Researcher: The target is a DUF5615 domain-containing protein from Candidatus Pacearchaeota, possibly just one domain of it: MKFIADENIAVSVVRFLKERGHDVKDVKEESLFGSSDKKIFGIAQKENRIVLTHDKDFLGIVKNNQSDFEGIILIRCKNQSPKNAINSLEKIFEHKIIQKIKNSIFILSEDEVTIIKK

The starting design is a 78-residue minibinder: WFIYAGVSEDDMAQALLNYLEMYRRAEVRKLRARPLPGNRVRVYLELVRSDGVEATVDAIVNLVDGKVEIQEITLKEN

The predicted pose of the binder on its target:
């Protein structure tokens, strides 16, 4: 799968995804550092990337946008450790439900997933 | 129990279980449904899978032409 990771996504999470063969664009490693959520979402749409973020403000961007998007994964663990983020991603990738990510928001926490469909 | 827009609570529950796939044949131990504005229903389920995994589902569905469309679904496994 193709991702764009927001600046608040830990390097170890990006590495986890890359080691599993995913194409990850990391905002921290690009000239994109400090970019607005709107700009990151625009790049994601243009490049067919799922947005990976801790920032709930992406929910508002989707609400105001009528265009198709690949999806958003919003990680909202109580303890925002990289280990918890990796565990949540690993669990959802093992579920067939991840195949429903297009035009959807997946909100991941330690013990639950919420799916909001456009 | 209540039927809303030609769709029963059991139909709504089965649509949610089918969507989750791994829970398709789970036992429904508890079902609550409450109508919301705009032809929507909030559905709460307590489930047990055949392998013993217990879960809850909390969802909002749209009822459109007798069909269940999932707006939001939260799955929590115990």
């Amino acid at each position: 799968m193709k991702f764009i990771a927001d600046e608040n996504i830990a390097v170890s999470v990006v590495r986890f995804l890359k080691e599993r063969g995913h194409d990850v664009k990391d905002v921290k490693e690009e000239s994109l550092f400090g970019s607005s959520d709107k700009k990151i979402f625009g790049i994601a749409q243009k490049e067919n990337r799922i947005v990976l973020t801790h920032d709930k403000d992406f929910l508002g961007i989707v609400k105001n946008n009528q265009s198709d998007f690949e999806g958003i994964i919003l990680i909202r663990c109580k303890n925002q450790s990289p280990k918890n983020a990796i565990n949540s991603l690993e669990k959802i990738f093992e579920h067939k439900i991840i195949q429903k990510i297009k035009n959807s928001i997946f909100i991941l926490s330690e013990d639950e997933v919420t799916i909001i469909k456009k | 129990w209540f039927i809303y827009a030609g769709v029963s609570e059991d139909d709504m529950a089965q649509a949610l279980l089918n969507y989750l796939e791994m829970y398709r044949r789970a036992e429904v131990r508890k079902l609550r449904a409450r109508p919301l504005p705009g032809n929507r229903v909030r559905v709460y389920l307590e489930l047990v899978r055949s392998d013993g995994v217990e879960a809850t589902v909390d969802a909002i569905v749209n009822l459109v032409d007798g069909k269940v469309e999932i707006q939001e679904i939260t799955l929590k496994e115990n």

Where do they meet?

Modeller: Binder strand 4, from Gln71 to Glu77, pairs through backbone hydrogen bonds with the target's Asp111 to Lys117. Nearby, binder Tyr19, Glu21 and Met22 reach target His95, Lys96, Ile97, Lys100 and Lys117. Throughout, residues numbered above 78 are the target's, and the rest are the binder's. All structures and binding effects here are computed, not measured.

Researcher: Each round modifies the parent, the best design so far. What does M22V do?

Modeller: It is predicted to be tolerated. The shorter valine rests against target His95 from the same loop position as methionine, although Tyr19 loses touch with Ile97. The parent keeps Met22.

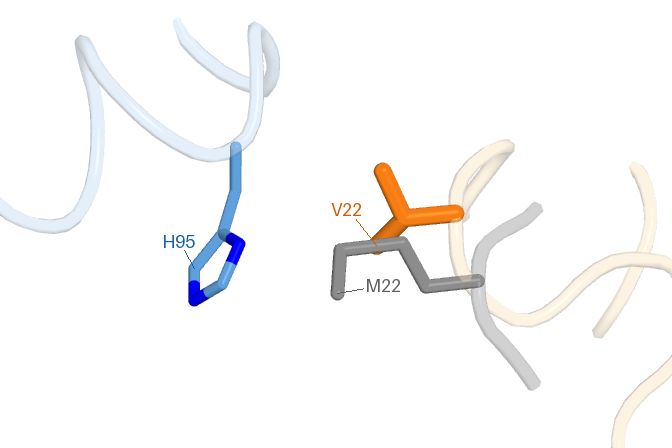
M22V beside target His95, with the old side chain gray, the new one orange and target residues blue. The close-ups each come from a single predicted structure, whose polar contacts are dashed; a bond that most other predictions lack is treated as absent in the text.

Researcher: And K76R, on strand 4?

Modeller: Predicted affinity increases. Lysine lies against target Asp111 and Glu112; arginine keeps both contacts and adds a salt bridge to Asp111. Its broad, positively charged tip plausibly suits this acidic loop. Arg76 joins the parent.

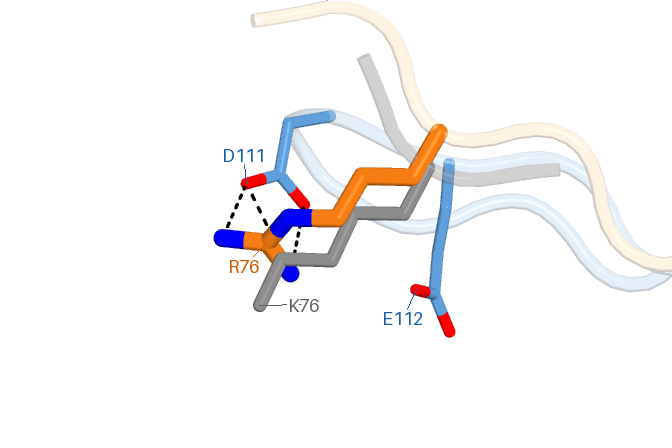
K76R with target Asp111 and Glu112.

Researcher: How about Y19F, in helix 1?

Modeller: Computed binding is essentially unchanged. In this parent, tyrosine leans on target Lys100, while phenylalanine touches both Lys100 and Ile115. The hydroxyl seems dispensable, but the extra contact brings no clear gain, so Tyr19 stays.

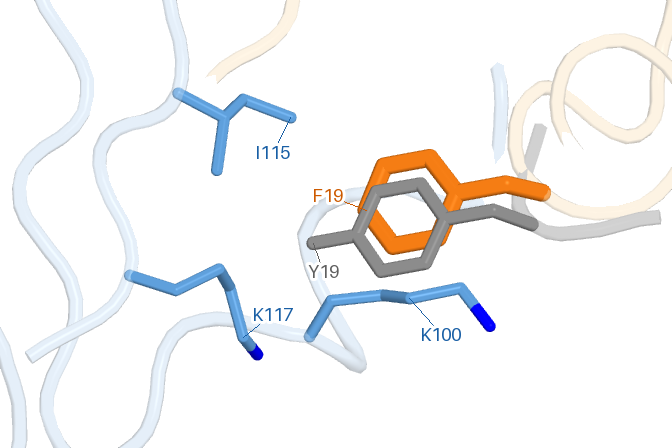
Y19F with target Lys100, Ile115 and Lys117.

Researcher: What comes of Y19D+E72Y?

Modeller: The pair underperforms in silico and is dropped. Asp19 trades the ring's contact with target Lys100 for a salt bridge to Lys117. Tyr72 meets Thr114 and Ile116 as glutamate does, but neighboring Thr74 no longer nestles against Thr114. The new charge pair may not repay the lost packing, though either change could be responsible.

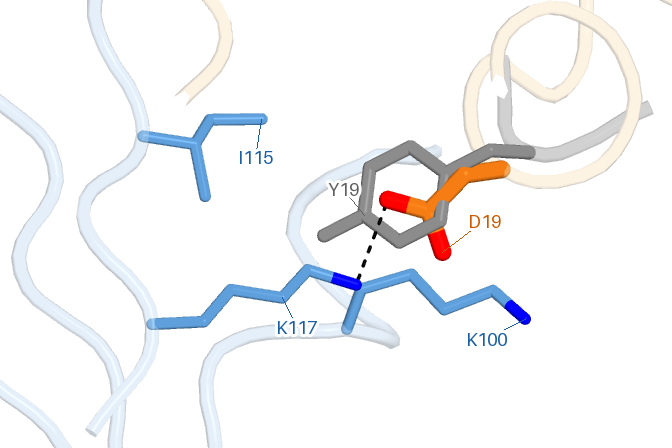
Y19D with target Lys100, Ile115 and Lys117.

Researcher: What about Q71Y+E72I+T74Q+L75G?

Modeller: This is predicted to be severely damaging, and the parent stands. The variant cannot be placed reliably on the target, so its contacts are unknown. All four changes fall on the pairing strand. Glycine removes Leu75's side-chain contact with target Val113 and generally destabilizes strands, while Thr74's hydrogen bond to Thr114 is put at risk. These are suspects only.

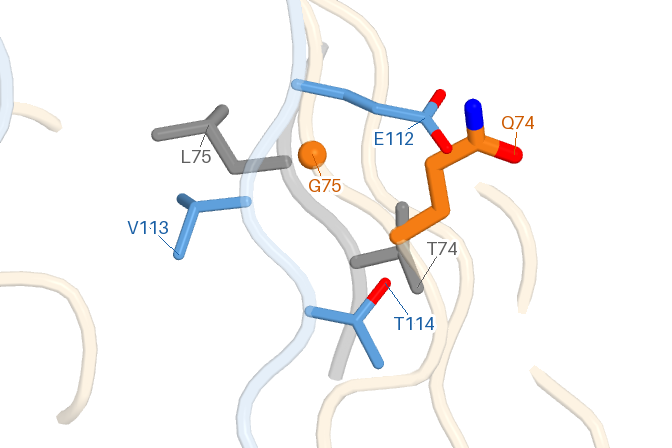
T74Q and L75G, with the variant laid onto the parent's pose, beside target Glu112, Val113 and Thr114.

Researcher: And R49Q+I73M+L75V+R76K?

Modeller: Computed binding goes down sharply, so none is kept. Met73 and Val75 retain their backbone hydrogen bonds to target Ile115 and Val113, but lose the side-chain packing that isoleucine and leucine provide there. On strand 2, Gln49 gives up a marginal brush with His95. Lys76 still bridges to Asp111 here, so that bond is not unique to arginine. The lost hydrophobic contact is a likely cost, although no change is isolated.

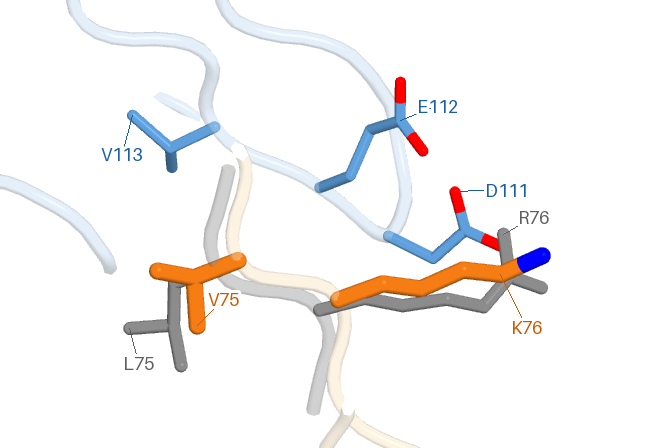
R76K and L75V with target Asp111, Glu112 and Val113.

Researcher: How does M22Q+T74S fare?

Modeller: It is expected to be a weaker binder and is set aside. Gln22 stays against target His95 and adds a hydrogen bond. Ser74 preserves threonine's contacts with Glu112 and Thr114, hydrogen bond included, and Tyr19 gains a contact with Lys117. These contacts don't explain the decline. Threonine's greater preference for strands might matter.

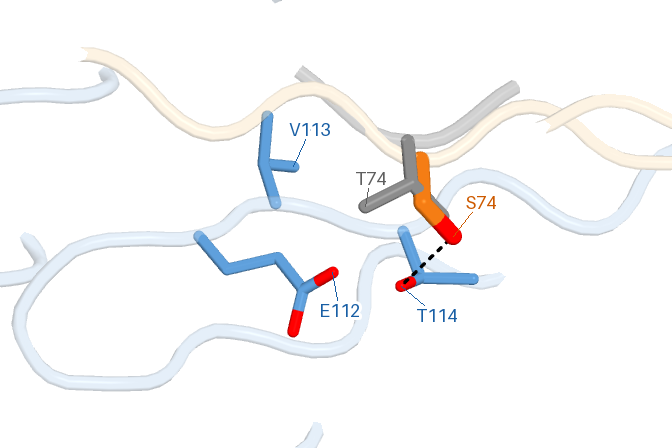
T74S with target Glu112, Val113 and Thr114.

Researcher: What happens with Y19G+Q71R+L75F+E77K?

Modeller: Predicted affinity decreases steeply, with no dependable bound arrangement, and the parent is retained. Gly19 removes the ring that meets target Lys100, and Phe75 alters the side chain facing Val113. Arg71 and Lys77 put positive charges at the ends of the strand pairing, the former near Lys117, which could repel it. The blame cannot be divided.

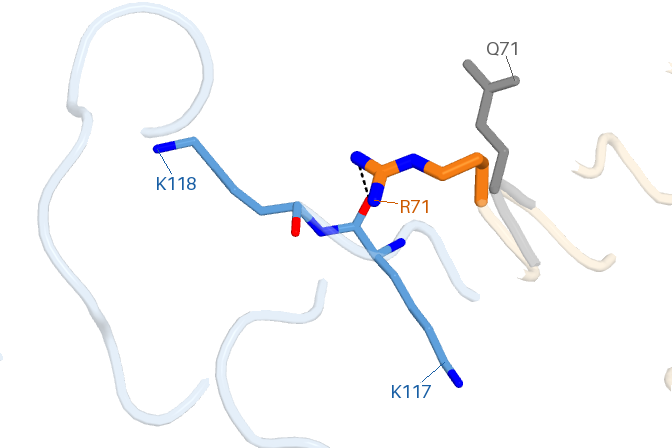
Q71R with target Lys117 and Lys118.

Researcher: And D11E+Y19F+M22V+E54K?

Modeller: This combination outperforms in silico and becomes the parent. Phe19 adds target Ile115 to the Lys100 contact, and Val22 takes over methionine's contact with His95. Positions 11, in helix 1, and 54, in strand 3, have no lasting target contact before or after. Since Y19F and M22V are each neutral alone, the gain may come from combining them or from the other two changes.

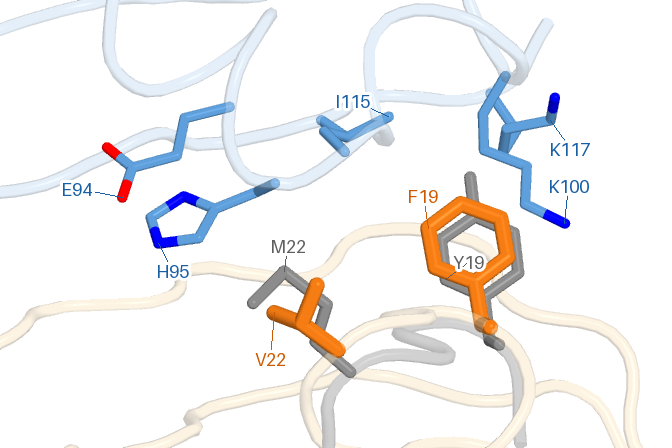
Y19F and M22V with target Glu94, His95, Lys100, Ile115 and Lys117.

Researcher: What does F19W+R76Y do?

Modeller: It is expected to be a much weaker binder, so Phe19 and Arg76 remain. Trp19 keeps target Lys100 and Ile115, reaches Ile97 and adds a backbone hydrogen bond with Lys100, but Val22 loses His95. Tyr76 still lies against Asp111 and Glu112, without the salt bridge. Losing the charge may hurt, or the larger ring at 19 may disturb the fit.

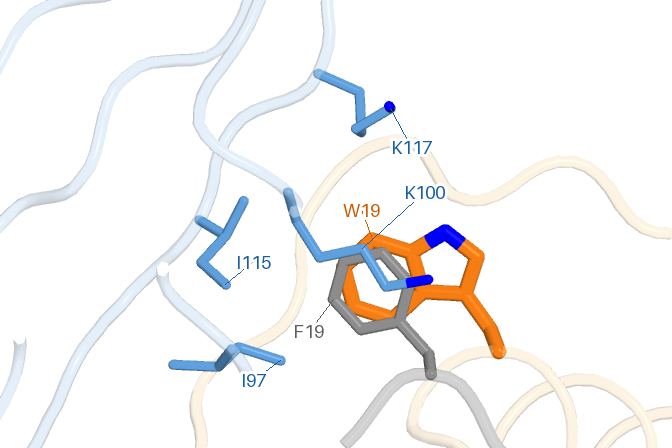
F19W with target Ile97, Lys100, Ile115 and Lys117.

Researcher: How about W1S+F2Q+R29K?

Modeller: The set is predicted to be advantageous, and all three are carried forward. Two aromatic residues at the binder's N-terminus become polar, and a strand 1 arginine becomes lysine. None engages the target consistently in either form, so contacts offer no explanation.

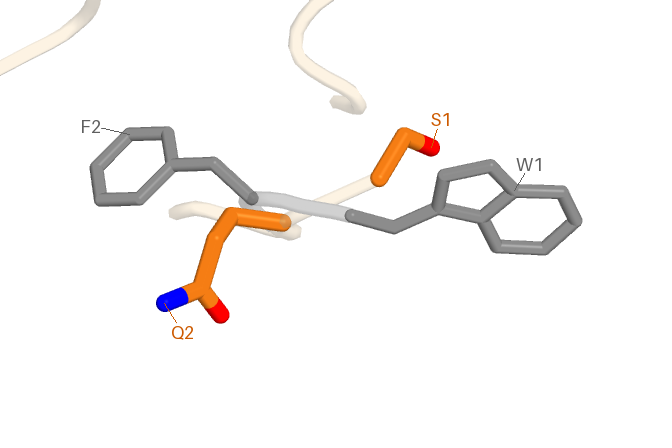
W1S and F2Q, with no target residue close enough to draw.

Researcher: And Q14R?

Modeller: Predicted affinity holds about level. Neither glutamine nor arginine makes a stable target contact from this helix 1 position. Elsewhere, Thr74 loses its packing against target Thr114, apparently at little cost. The parent keeps Gln14.

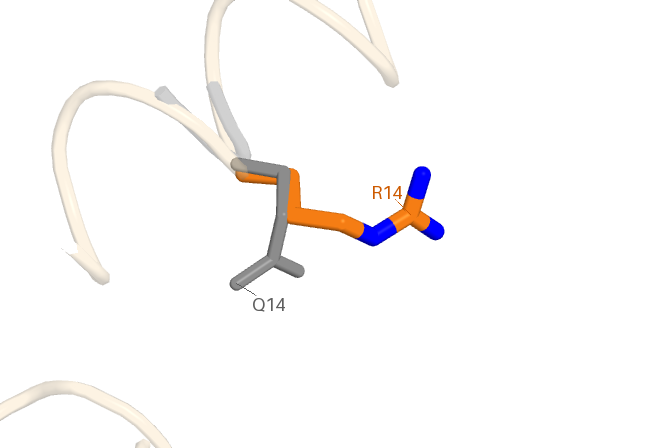
Q14R, with no target residue near enough to be shown.

Researcher: What comes of L75Y+N78Q?

Modeller: Computed binding goes up, and this becomes the parent. Tyr75 preserves leucine's backbone hydrogen bond and side-chain contact with target Val113, and also reaches His95, lying against it and hydrogen bonding to it. Glu77 loses its backbone bond to Asp111. Position 78 has no persistent contact as either residue, so tyrosine is the likelier contributor, though it is not tested alone. Its hydroxyl may matter, but the earlier Phe75 variant has too many other changes to tell.

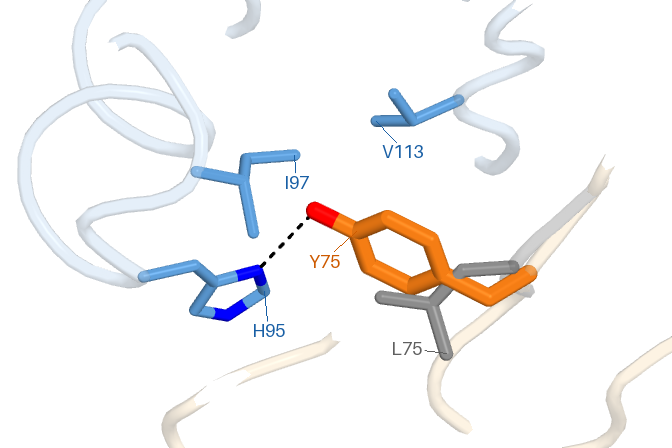
L75Y with target His95, Ile97 and Val113.

Researcher: What about E72S?

Modeller: The change is predicted to be tolerated. Glutamate spans target Thr114 and Ile116, whereas serine reaches only Ile116. The Thr114 contact appears to add little from this position. Glu72 stays.

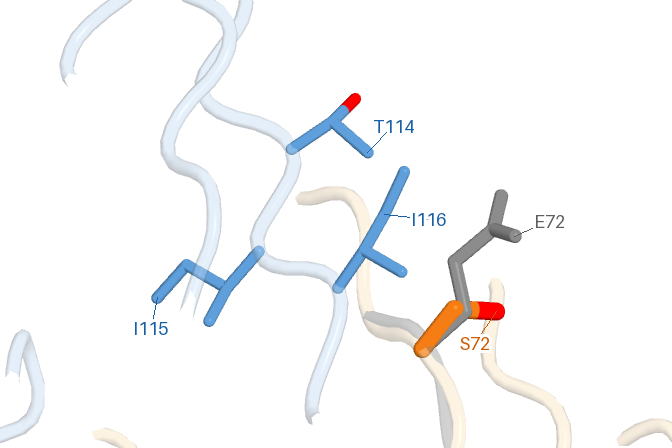
E72S with target Thr114, Ile115 and Ile116.

Researcher: And E72T?

Modeller: It performs about as well as the parent in silico and is not adopted. Threonine only grazes target Thr114, Ile115 and Ile116, which again suggests that glutamate's charge and closer contacts are not essential.

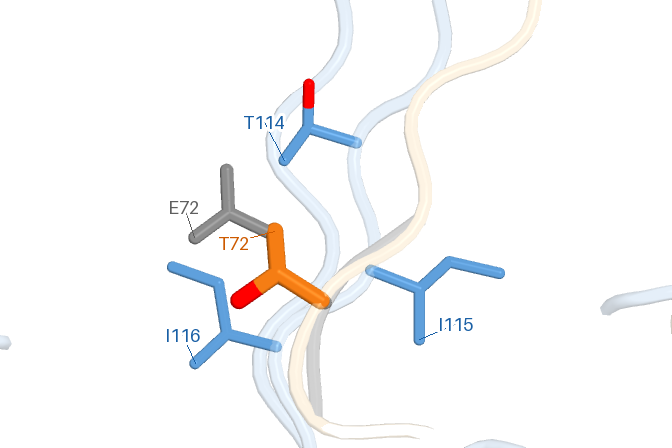
E72T with target Thr114, Ile115 and Ile116.

Researcher: How does F19H+E72D fare?

Modeller: Predicted affinity decreases greatly, and the parent is kept. His19 holds on to target Lys100 but exchanges Ile115 for Lys117. Asp72 touches only Ile116, and Ile73's side chain also comes away from Ile115. Since Ser72 gets by with Ile116 alone, the loss of both hydrophobic contacts to Ile115 is a likelier cause. Histidine's polarity or aspartate's poor fit to strands could be behind it.

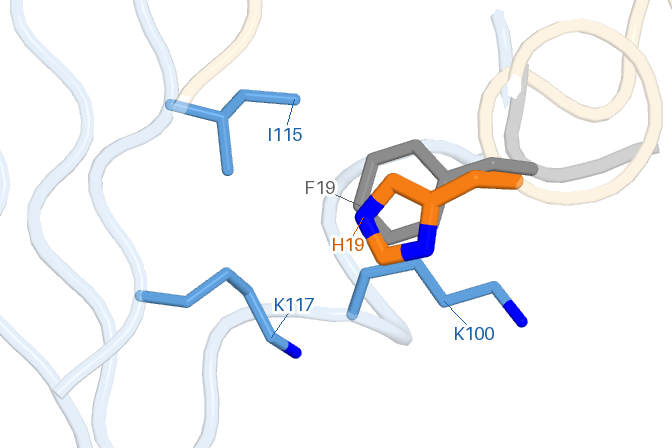
F19H with target Lys100, Ile115 and Lys117.

Researcher: Which design is best overall?

Modeller: The one carrying W1S+F2Q+D11E+Y19F+M22V+R29K+E54K+L75Y+K76R+N78Q. It is expected to be a much stronger binder than the start, with a confidently predicted interface. Its sequence is: SQIYAGVSEDEMAQALLNFLEVYRRAEVKKLRARPLPGNRVRVYLELVRSDGVKATVDAIVNLVDGKVEIQEITYREQ

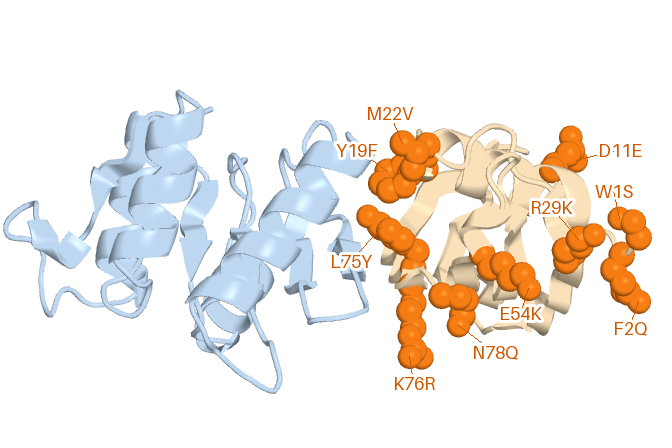
The final complex, with the target pale blue, the binder pale orange and side chains that differ from the start as orange spheres.

Researcher: So what does this target want from a binder?

Modeller: The predictions favor a strand whose backbone pairs with target Lys117, Ile115 and Val113 through binder positions 71, 73 and 75. Along it, they favor hydrophobic Ile73 against Ile115, Thr74 hydrogen bonded to Thr114, Tyr75 spanning Val113 and His95, and positively charged Arg76 at Asp111 and Glu112. Position 72 accepts glutamate, serine or threonine.

Beside the strand, they favor a phenylalanine or tyrosine ring at 19 against Lys100, and valine or methionine at 22 against His95. In the final model, Glu21 also forms a salt bridge with Lys100, and Glu77 hydrogen bonds to His95.

They disfavor variants that strip the packing from Val113 or Ile115, remove the charge at 76, put aspartate, glycine, histidine or tryptophan at 19, or rewrite much of the strand at once. Those warnings all come from combined changes, so each individual substitution remains only a suspect.